# Fitting an antibody to a greasy, acid-lined patch

How does an antibody cover exposed hydrophobic side chains when charged ones sit right beside them? This site, on a carrier domain-containing protein from Heliomicrobium, mixes valines, leucines, a phenylalanine and a methionine with aspartates and glutamates, which are costly to pull out of water.

Target sequence: MQVERDRIVALIMDVLADVVEDEALPEGFPPKTDWNEQIKIFGRDGLLDSVGLVTLIVDVEQQVEEQTGRSIVLADERAMSQKQSPFQTIGTLADYVMTLF

Starting antibody Fv: VH: EVQLQESGPSLVKPSQTLSLTCSVTGDSVTLLGWSWIRKFPGNKLEYMGYILYTGFAFYHPSLKSRISITRDTSKNQHYLQLSSVTTEDTATYYCANLSLSYWGEGTLVTVSA VL: DIVLTQSPATLSVTPGDSVSLSCRASQSIGNYLHWYQQKSHESPRLLIKYAKKLQSGIPSRFSGSGSGTDFTLSINSVETEDFGMYFCQQTEDMIATFGGGTKLEIK

Co-folded model of the target and the binder:
């Protein structure tokens, strides 16, 4: 069964919005209603630190399994060995998740 | 409440492998991962690395060629191995949770001929 | 790699003095800077997360300020139990790093 990329983008966006600590948001950062898949998750100018990233990963894995029945693992050798980090933006993470179906 | 305790040898010879165990006890707590930190003589701290609930580990770049962090979930234990040690590896070694809000008591390991 | 530089290395004070400890990051880390205390023969204790958030059970004489690259831990009216080492830590990277520490000692 094909899983739509837009569904995965929306899923990641919802999880990211729940994980981000208000104290961690940069001043003047766009409201969550204005977010798109270019939002940076981790790395330079990303919204999350390392603990936040691990939390997001766990929650995305759980939501993907709940919504699609597919069990995926994001924090592993394949993800961490990518030349370009899949955790850079909402979009890059969605693309990576799509490769695991 | 989570409690952590390091165990292992207090003296290791140069070129050998340092092996430590962290035992986790206490009430049920959902933890995302486990960390190893060391404090050198002179009070400098180094975050050595961590292992996630999935079993995947991340290591300090300076240690990547000689460090291994593993776990045994059935025993509630996780392990540090540091190969090819030198006297520069003499330190107090701590285990902790991922966010560093729970720490073990620490164990001094001396590397000496 | 992100380097954290703490200053001064040693600060000698009399109980009752108020002090400020500095931590400077080699690049912006937003507010992903945390402060720890370590007394002799004890494990480190988390004082402040996210630059400014005082942790439960930590006395209100401790406070944190700063963002980006320059951070300060302040202790208002130092007490005898406050002497020891103080470390900053960043969590912007996947592998956190610590500052070199500031030793707070009795004059």
């Amino acid at each position: 069964m094909q899983v739509e990329r837009d569904r995965i983008v929306a899923l990641i966006m919802d999880v990211l919005a729940d994980v981000v600590e208000d104290e961690a948001l940069p001043e003047g950062f766009p409201p969550k209603t204005d977010w798109n898949e270019q939002i940076k998750i981790f790395g330079r100018d990303g919204l999350l630190d390392s603990v936040g990233l691990v939390t997001l990963i766990v929650d995305v894995e759980q939501q993907v399994e709940e919504q699609t029945g597919r069990s995926i693992v994001l924090a592993d050798e394949r993800a961490m060995s990518q030349k370009q980090s899949p955790f850079q933006t909402i979009g890059t993470l969605a693309d990576y998740v799509m490769t695991l179906f | 409440e989570v409690q952590l305790q390091e165990s292992g040898p207090s003296l290791v010879k140069p070129s050998q492998t340092l092996s430590l165990t962290c035992s986790v006890t206490g009430d049920s707590v959902t933890l995302l991962g486990w960390s190893w930190i060391r404090k050198f003589p002179g009070n400098k701290l180094e975050y050595m690395g961590y292992i996630l609930y999935t079993g995947f580990a991340f290591y300090h770049p300076s240690l990547k060629s000689r460090i291994s962090i593993t776990r045994d979930t059935s025993k509630n234990q996780h392990y540090l191995q540091l190969s090819s040690v030198t006297t520069e590896d003499t330190a107090t070694y701590y285990c902790a949770n991922l966010s560093l809000s729970y720490w073990g008591e620490g164990t001094l390991v001396t590397v000496s001929a | 790699d992100i380097v954290l530089t703490q200053s001064p290395a040693t600060l000698s004070v009399t109980p009752g003095d108020s002090v400020s400890l500095s931590c400077r990051a080699s690049q912006s880390i937003g507010n992903y800077l945390h402060w720890y205390q370590q007394k002799s023969h004890e494990s480190p204790r988390l004082l402040i997360k996210y630059a400014k958030k005082l942790q439960s059970g930590i006395p209100s004489r401790f406070s944190g300020s700063g963002s980006g690259t320059d951070f300060t831990l302040s202790i208002n009216s130092v007490e005898t139990e406050d002497f020891g080492m103080y470390f900053c830590q960043q969590t912007e990277d996947m592998i956190a790093t610590f500052g070199g520490g500031t030793k707070l000692e009795i004059k």

All structures and outcomes here are model predictions, not experimental measurements. Numbering runs sequentially along each chain rather than by an antibody scheme. Binder residues are marked VH or VL, and unmarked residues belong to the target.

At the start, VH covers the helix bearing Val54, Val58 and Glu61, plus the stretch from Ala75 to Met80. VL meets Phe42, Leu47 through Ser50, and Leu53. Each variant is built on and compared with the best design so far, called the template, and only an improvement replaces it.

## 1. VL Y32F

Is VL Y32F predicted to outperform the starting design at binding?

Result: Yes, by a wide margin, and it becomes the template.

VL Tyr32, in CDR-L1, hydrogen-bonds to the Leu47 backbone and rests against Leu48 and Asp49. Phenylalanine gives up the bond but keeps the packing, while VL Tyr50 now touches and hydrogen-bonds to Asp49. Removing the hydroxyl may let VL settle better around that aspartate.

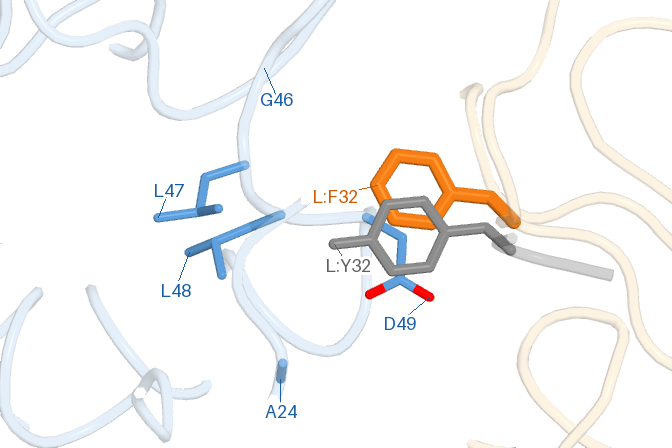
VL Y32F, with the old side chain gray, the new one orange, and target residues including Leu47, Leu48 and Asp49 blue. These views use one predicted model apiece and draw its polar contacts as dashes; some don't hold up in repeat predictions, and the text doesn't count them.

## 2. VL K53T

Which predicted bin does VL K53T fall into: stronger binder, weaker binder or no change?

Result: No change, so the template stays.

Neither side chain makes lasting contact with the target from this CDR-L2 position, which probably explains the indifference.

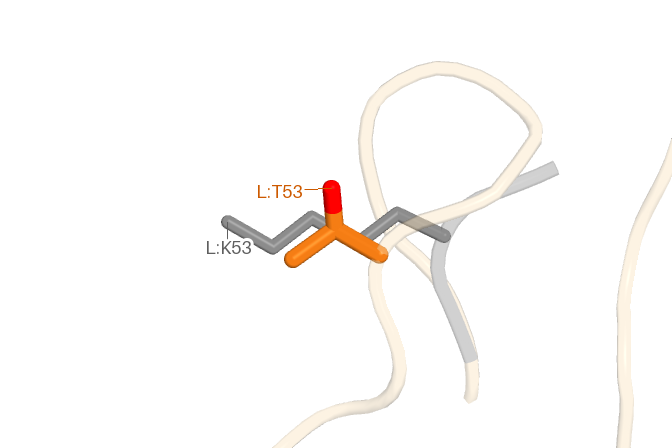
VL K53T, with no target residue near enough to draw.

## 3. VL T91A

Is VL T91A expected to bind more tightly than the template?

Result: No, less tightly.

VL Thr91, in CDR-L3, hydrogen-bonds to Asp49. Alanine still touches Asp49 and keeps a backbone-to-backbone bond with Ser50, but has no hydroxyl to offer the carboxylate. New VL contacts with Glu21 and Glu23 apparently do not repay that loss.

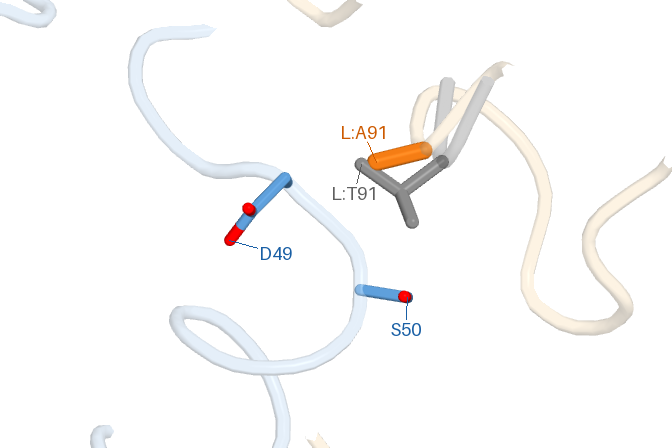
VL T91A beside target Asp49 and Ser50.

## 4. VL F32R

Is VL F32R modelled as a worse binder than the template?

Result: Yes, far worse.

VL Phe32 lies against Leu48 and Asp49. With arginine, the complex cannot be placed reliably, so there are no new contacts to interpret. A positive charge might seem suited to Asp49, but this spot appears to prefer an uncharged ring.

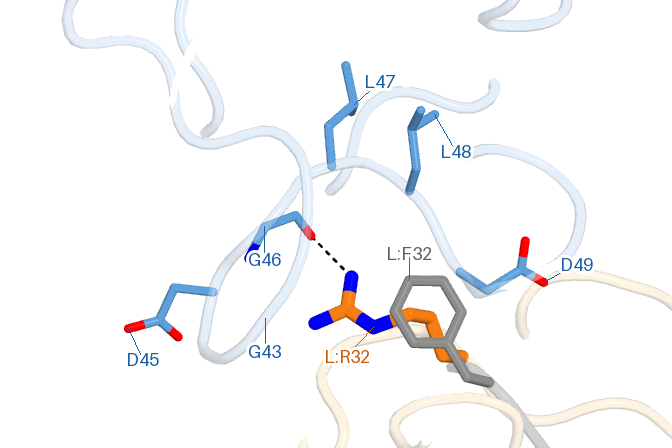
VL F32R with target residues including Asp45, Leu48 and Asp49.

## 5. VH F58L

Is VH F58L a weaker or stronger partner for the target?

Result: Stronger, the prediction says, and the edit carries forward.

VH Phe58, in CDR-H2, leans on Met80, whereas the smaller leucine has no consistent partner on the target. The contacts do not explain the gain.

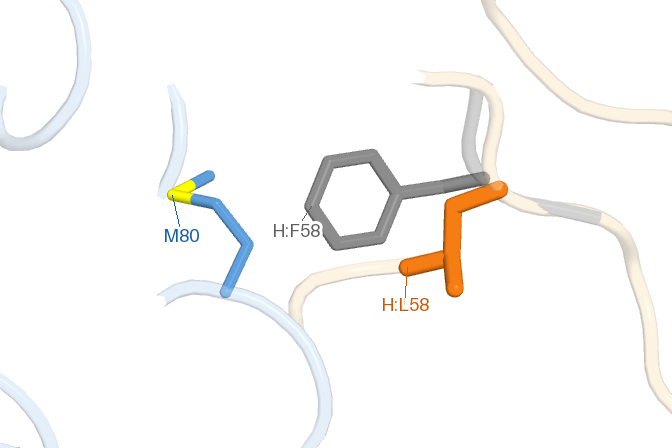
VH F58L near target Met80.

## 6. VH T54K/VL M94I

Does VH T54K/VL M94I retain, exceed or fall short of the template's computed binding?

Result: It falls short.

In CDR-H2, lysine trades the threonine's packing and backbone hydrogen bond at Ala75 for a Glu61 salt bridge and a bond to the Ile72 backbone. In CDR-L3, branched isoleucine keeps the methionine's contacts with Phe42 and Met80 but misses Ser50 and Leu53. VH Leu32 also leaves Val54. Either edit, or both, could be responsible.

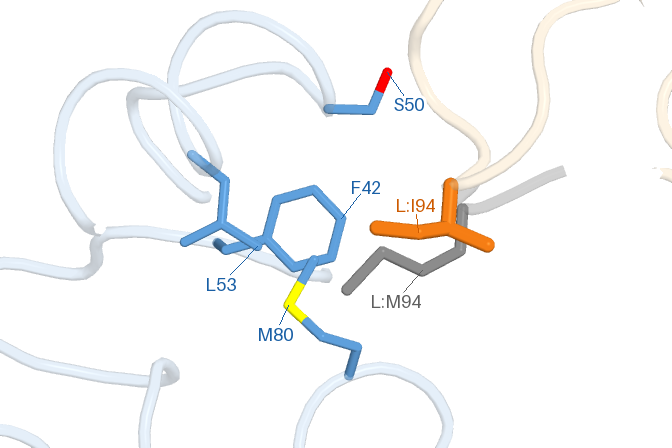
VL M94I with target Phe42, Ser50, Leu53 and Met80.

## 7. VH F56Y

Does VH F56Y outperform the template in predicted binding?

Result: No, they perform alike.

Both rings lie across Asp76, Glu77 and Met80 from CDR-H2. The added hydroxyl finds no hydrogen bond to the target, so the shared ring probably does the work.

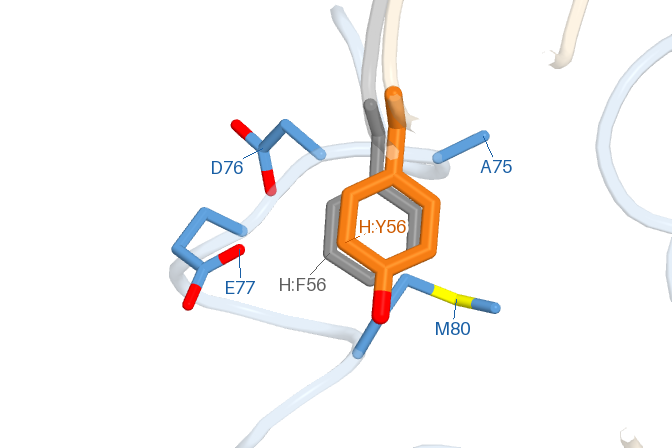
VH F56Y against target Ala75, Asp76, Glu77 and Met80.

## 8. VH F56R/VL D93Q

Does the model sort VH F56R/VL D93Q as a stronger binder, a weaker binder or unchanged?

Result: A weaker binder.

Arginine abandons the ring's contacts, forming a salt bridge with Glu61 and engaging Val73 and Ala75. VH Tyr53 loses its Glu61 hydrogen bond and Ala75 contact, and VH Leu32 loses Val54. In CDR-L3, the glutamine edit turns a glancing contact with Ser50 into a backbone hydrogen bond, and elsewhere VH Lys64 pairs with Glu77. The new polar links seem not to cover the losses, though neither edit is tested alone.

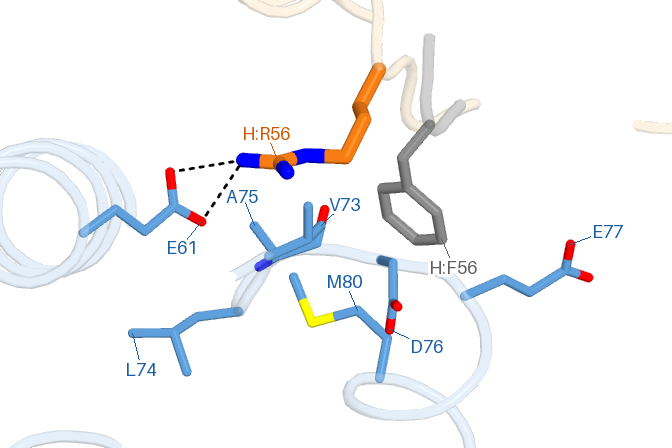
VH F56R among target residues including Glu61, Val73, Ala75 and Met80.

## 9. VL K53E

Is VL K53E predicted to bind more tightly than the template?

Result: No, about as tightly.

In the current template, VL Lys53 forms a salt bridge with Glu21. Glutamate loses it at no evident cost, perhaps because an ion pair at the wet rim of an interface contributes little.

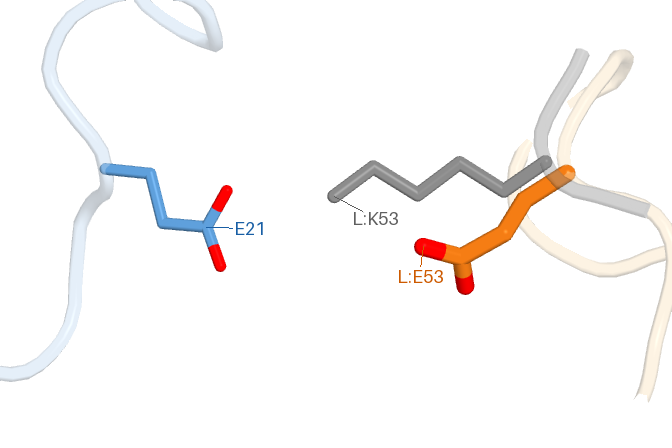
VL K53E near target Glu21.

## 10. VL M94N

Is VL M94N expected to be worse at binding than the template?

Result: Yes, it is worse.

VL Met94 reaches Phe42, Ser50, Leu53 and Met80. Asparagine only grazes the first two, and VL Thr91 loses its backbone hydrogen bonds with Ser50. A short polar amide is probably a poor filler for this mostly greasy space.

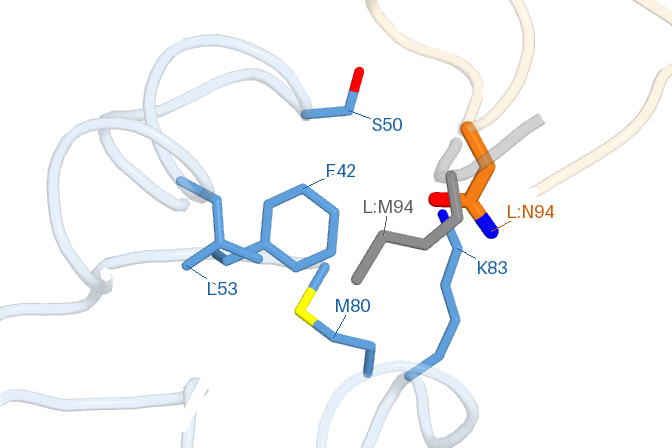
VL M94N with target residues including Phe42, Ser50, Leu53 and Met80.

## 11. VL K53S

Does VL K53S make a weaker or stronger partner in the model?

Result: Apparently neither.

Serine also drops the Glu21 salt bridge and adds no stable contact. With threonine, glutamate and serine all matching lysine, this position seems to matter little.

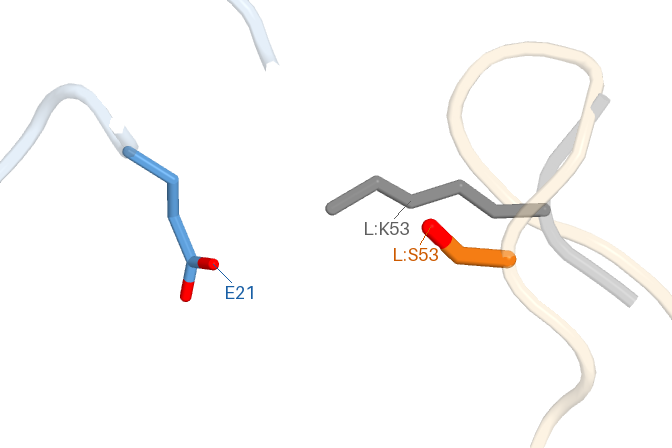
VL K53S near target Glu21.

## 12. VL E92A

Does VL E92A match, exceed or fall short of the template's predicted binding?

Result: It exceeds it and becomes the template.

VL Glu92, in CDR-L3, skims Phe42, Gly43 and Arg44, while alanine only brushes Phe42. No new contact accounts for the gain. One possibility is that it helps to remove a poorly paired negative charge facing an acidic target.

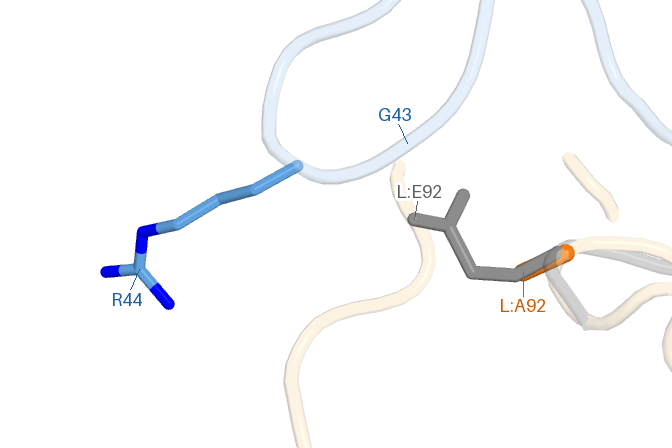
VL E92A beside target Gly43 and Arg44.

## 13. VH Y53K

Is VH Y53K computed to outperform the template at binding?

Result: No, they perform alike, and tyrosine stays.

VH Tyr53, in CDR-H2, touches Val58, Glu61 and Ala75 and hydrogen-bonds to Glu61. Lysine hardly reaches Val58, and VH Thr54 lets go of Ala75. Meanwhile VH Phe56 exchanges Glu77 for Ala75, and VH Lys64 gains a salt bridge with Glu77. This rearrangement may offset the losses.

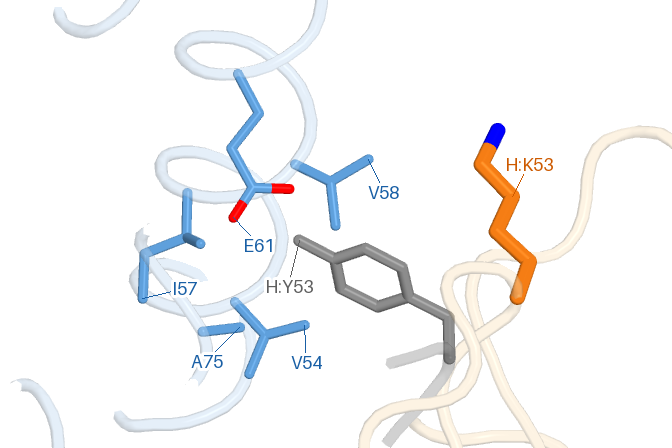
VH Y53K with target residues including Val58, Glu61 and Ala75.

## 14. VH L98M

Where does the prediction put VH L98M: stronger binder, weaker binder or no change?

Result: No change.

VH Leu98, in CDR-H3, sits on Val54. Methionine keeps that contact and adds Ser50, but VH Leu32 loses Val58, so the exchange may simply be even.

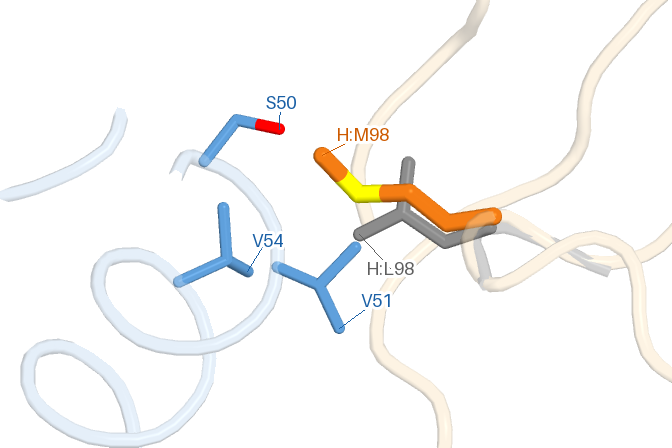
VH L98M facing target Ser50, Val51 and Val54.

## 15. VL M94N

Is VL M94N predicted to worsen binding now that the template carries VL E92A?

Result: Yes, and by a large margin.

Here VL Met94 contacts Phe42 and Met80, while asparagine keeps only a faint touch on Phe42. VL Thr91 loses a backbone hydrogen bond to Ser50, and VH Leu32 loses Thr55. A penalty in both backgrounds supports the idea that this position needs nonpolar reach.

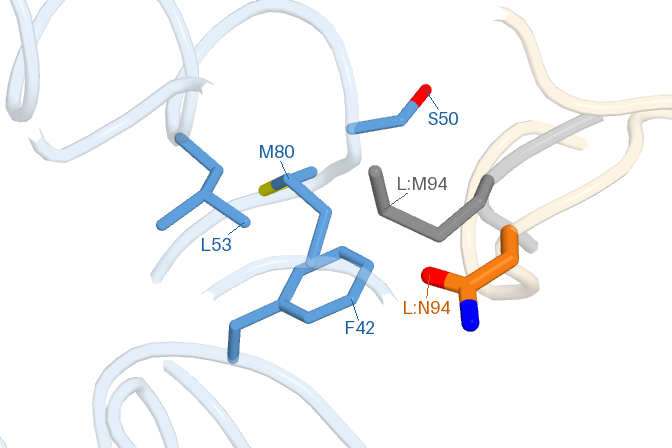
VL M94N beside target Phe42, Ser50, Leu53 and Met80.

## 16. VH L31K/L98F

Is VH L31K/L98F a weaker or stronger partner for the target?

Result: Stronger, according to the model, and both edits are kept.

VH Phe98 spans Ser50, Val51 and Val54, where leucine reaches only Val54. VH Tyr53 gains Val54, VL Met94 swaps Met80 for Ser50, and VH Leu32 loses Thr55. VH position 31, in CDR-H1, has no persistent target contact before or after. The broader ring is a plausible cause, but lysine could help through longer-range attraction to the acidic target, and this variant cannot separate the two.

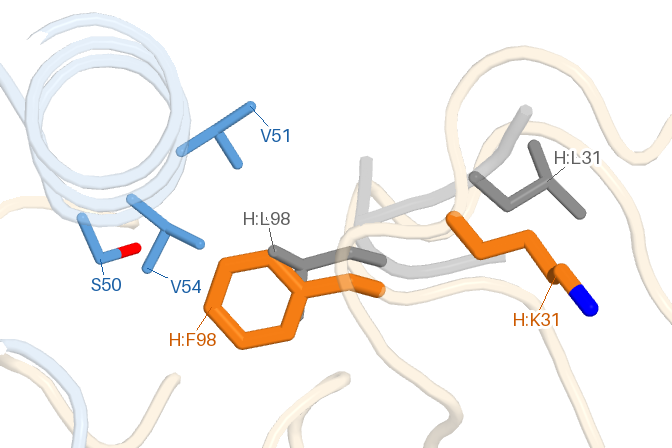
VH L31K/L98F with target Ser50, Val51 and Val54.

## What this target wants

The best design carries VH L31K/F58L/L98F and VL Y32F/E92A. It is predicted to bind far better than the start, and its interface is modelled with confidence.

Final sequence: VH: EVQLQESGPSLVKPSQTLSLTCSVTGDSVTKLGWSWIRKFPGNKLEYMGYILYTGFALYHPSLKSRISITRDTSKNQHYLQLSSVTTEDTATYYCANFSLSYWGEGTLVTVSA VL: DIVLTQSPATLSVTPGDSVSLSCRASQSIGNFLHWYQQKSHESPRLLIKYAKKLQSGIPSRFSGSGSGTDFTLSINSVETEDFGMYFCQQTADMIATFGGGTKLEIK

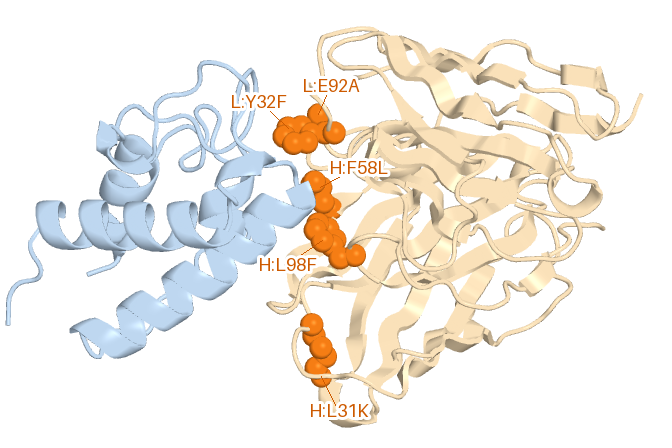
The final complex, with the target pale blue, the binder pale orange and side chains that differ from the start as orange spheres.

The predictions favor nonpolar cover with a few well-placed hydrogen bonds. Around Leu48, Asp49 and Ser50, that means phenylalanine at VL 32, with hydroxyls from VL Thr91 and VL Tyr50 meeting the aspartate. Beside Phe42, they favor a long, flexible hydrophobe, methionine, at VL 94, and alanine over glutamate at VL 92.

On the VH side, Leu32, Leu52, Tyr53 and Phe98 of that chain surround target Val54, although VH Tyr53 can give way to lysine and VH Phe98 is tested only together with VH Lys31. VH Thr54 bonds to the Ala75 backbone. Either phenylalanine or tyrosine at VH 56 covers Asp76, Glu77 and Met80, while leucine is preferred to phenylalanine at VH 58.

The predictions argue against arginine at VL 32, alanine at VL 91 and asparagine at VL 94. They also give little reason to chase salt bridges: the one to Glu21 is dispensable, and both double variants that gain one to Glu61 fare worse. On this acidic target, preserving packing and existing hydrogen bonds looks safer than giving each carboxylate a positive partner.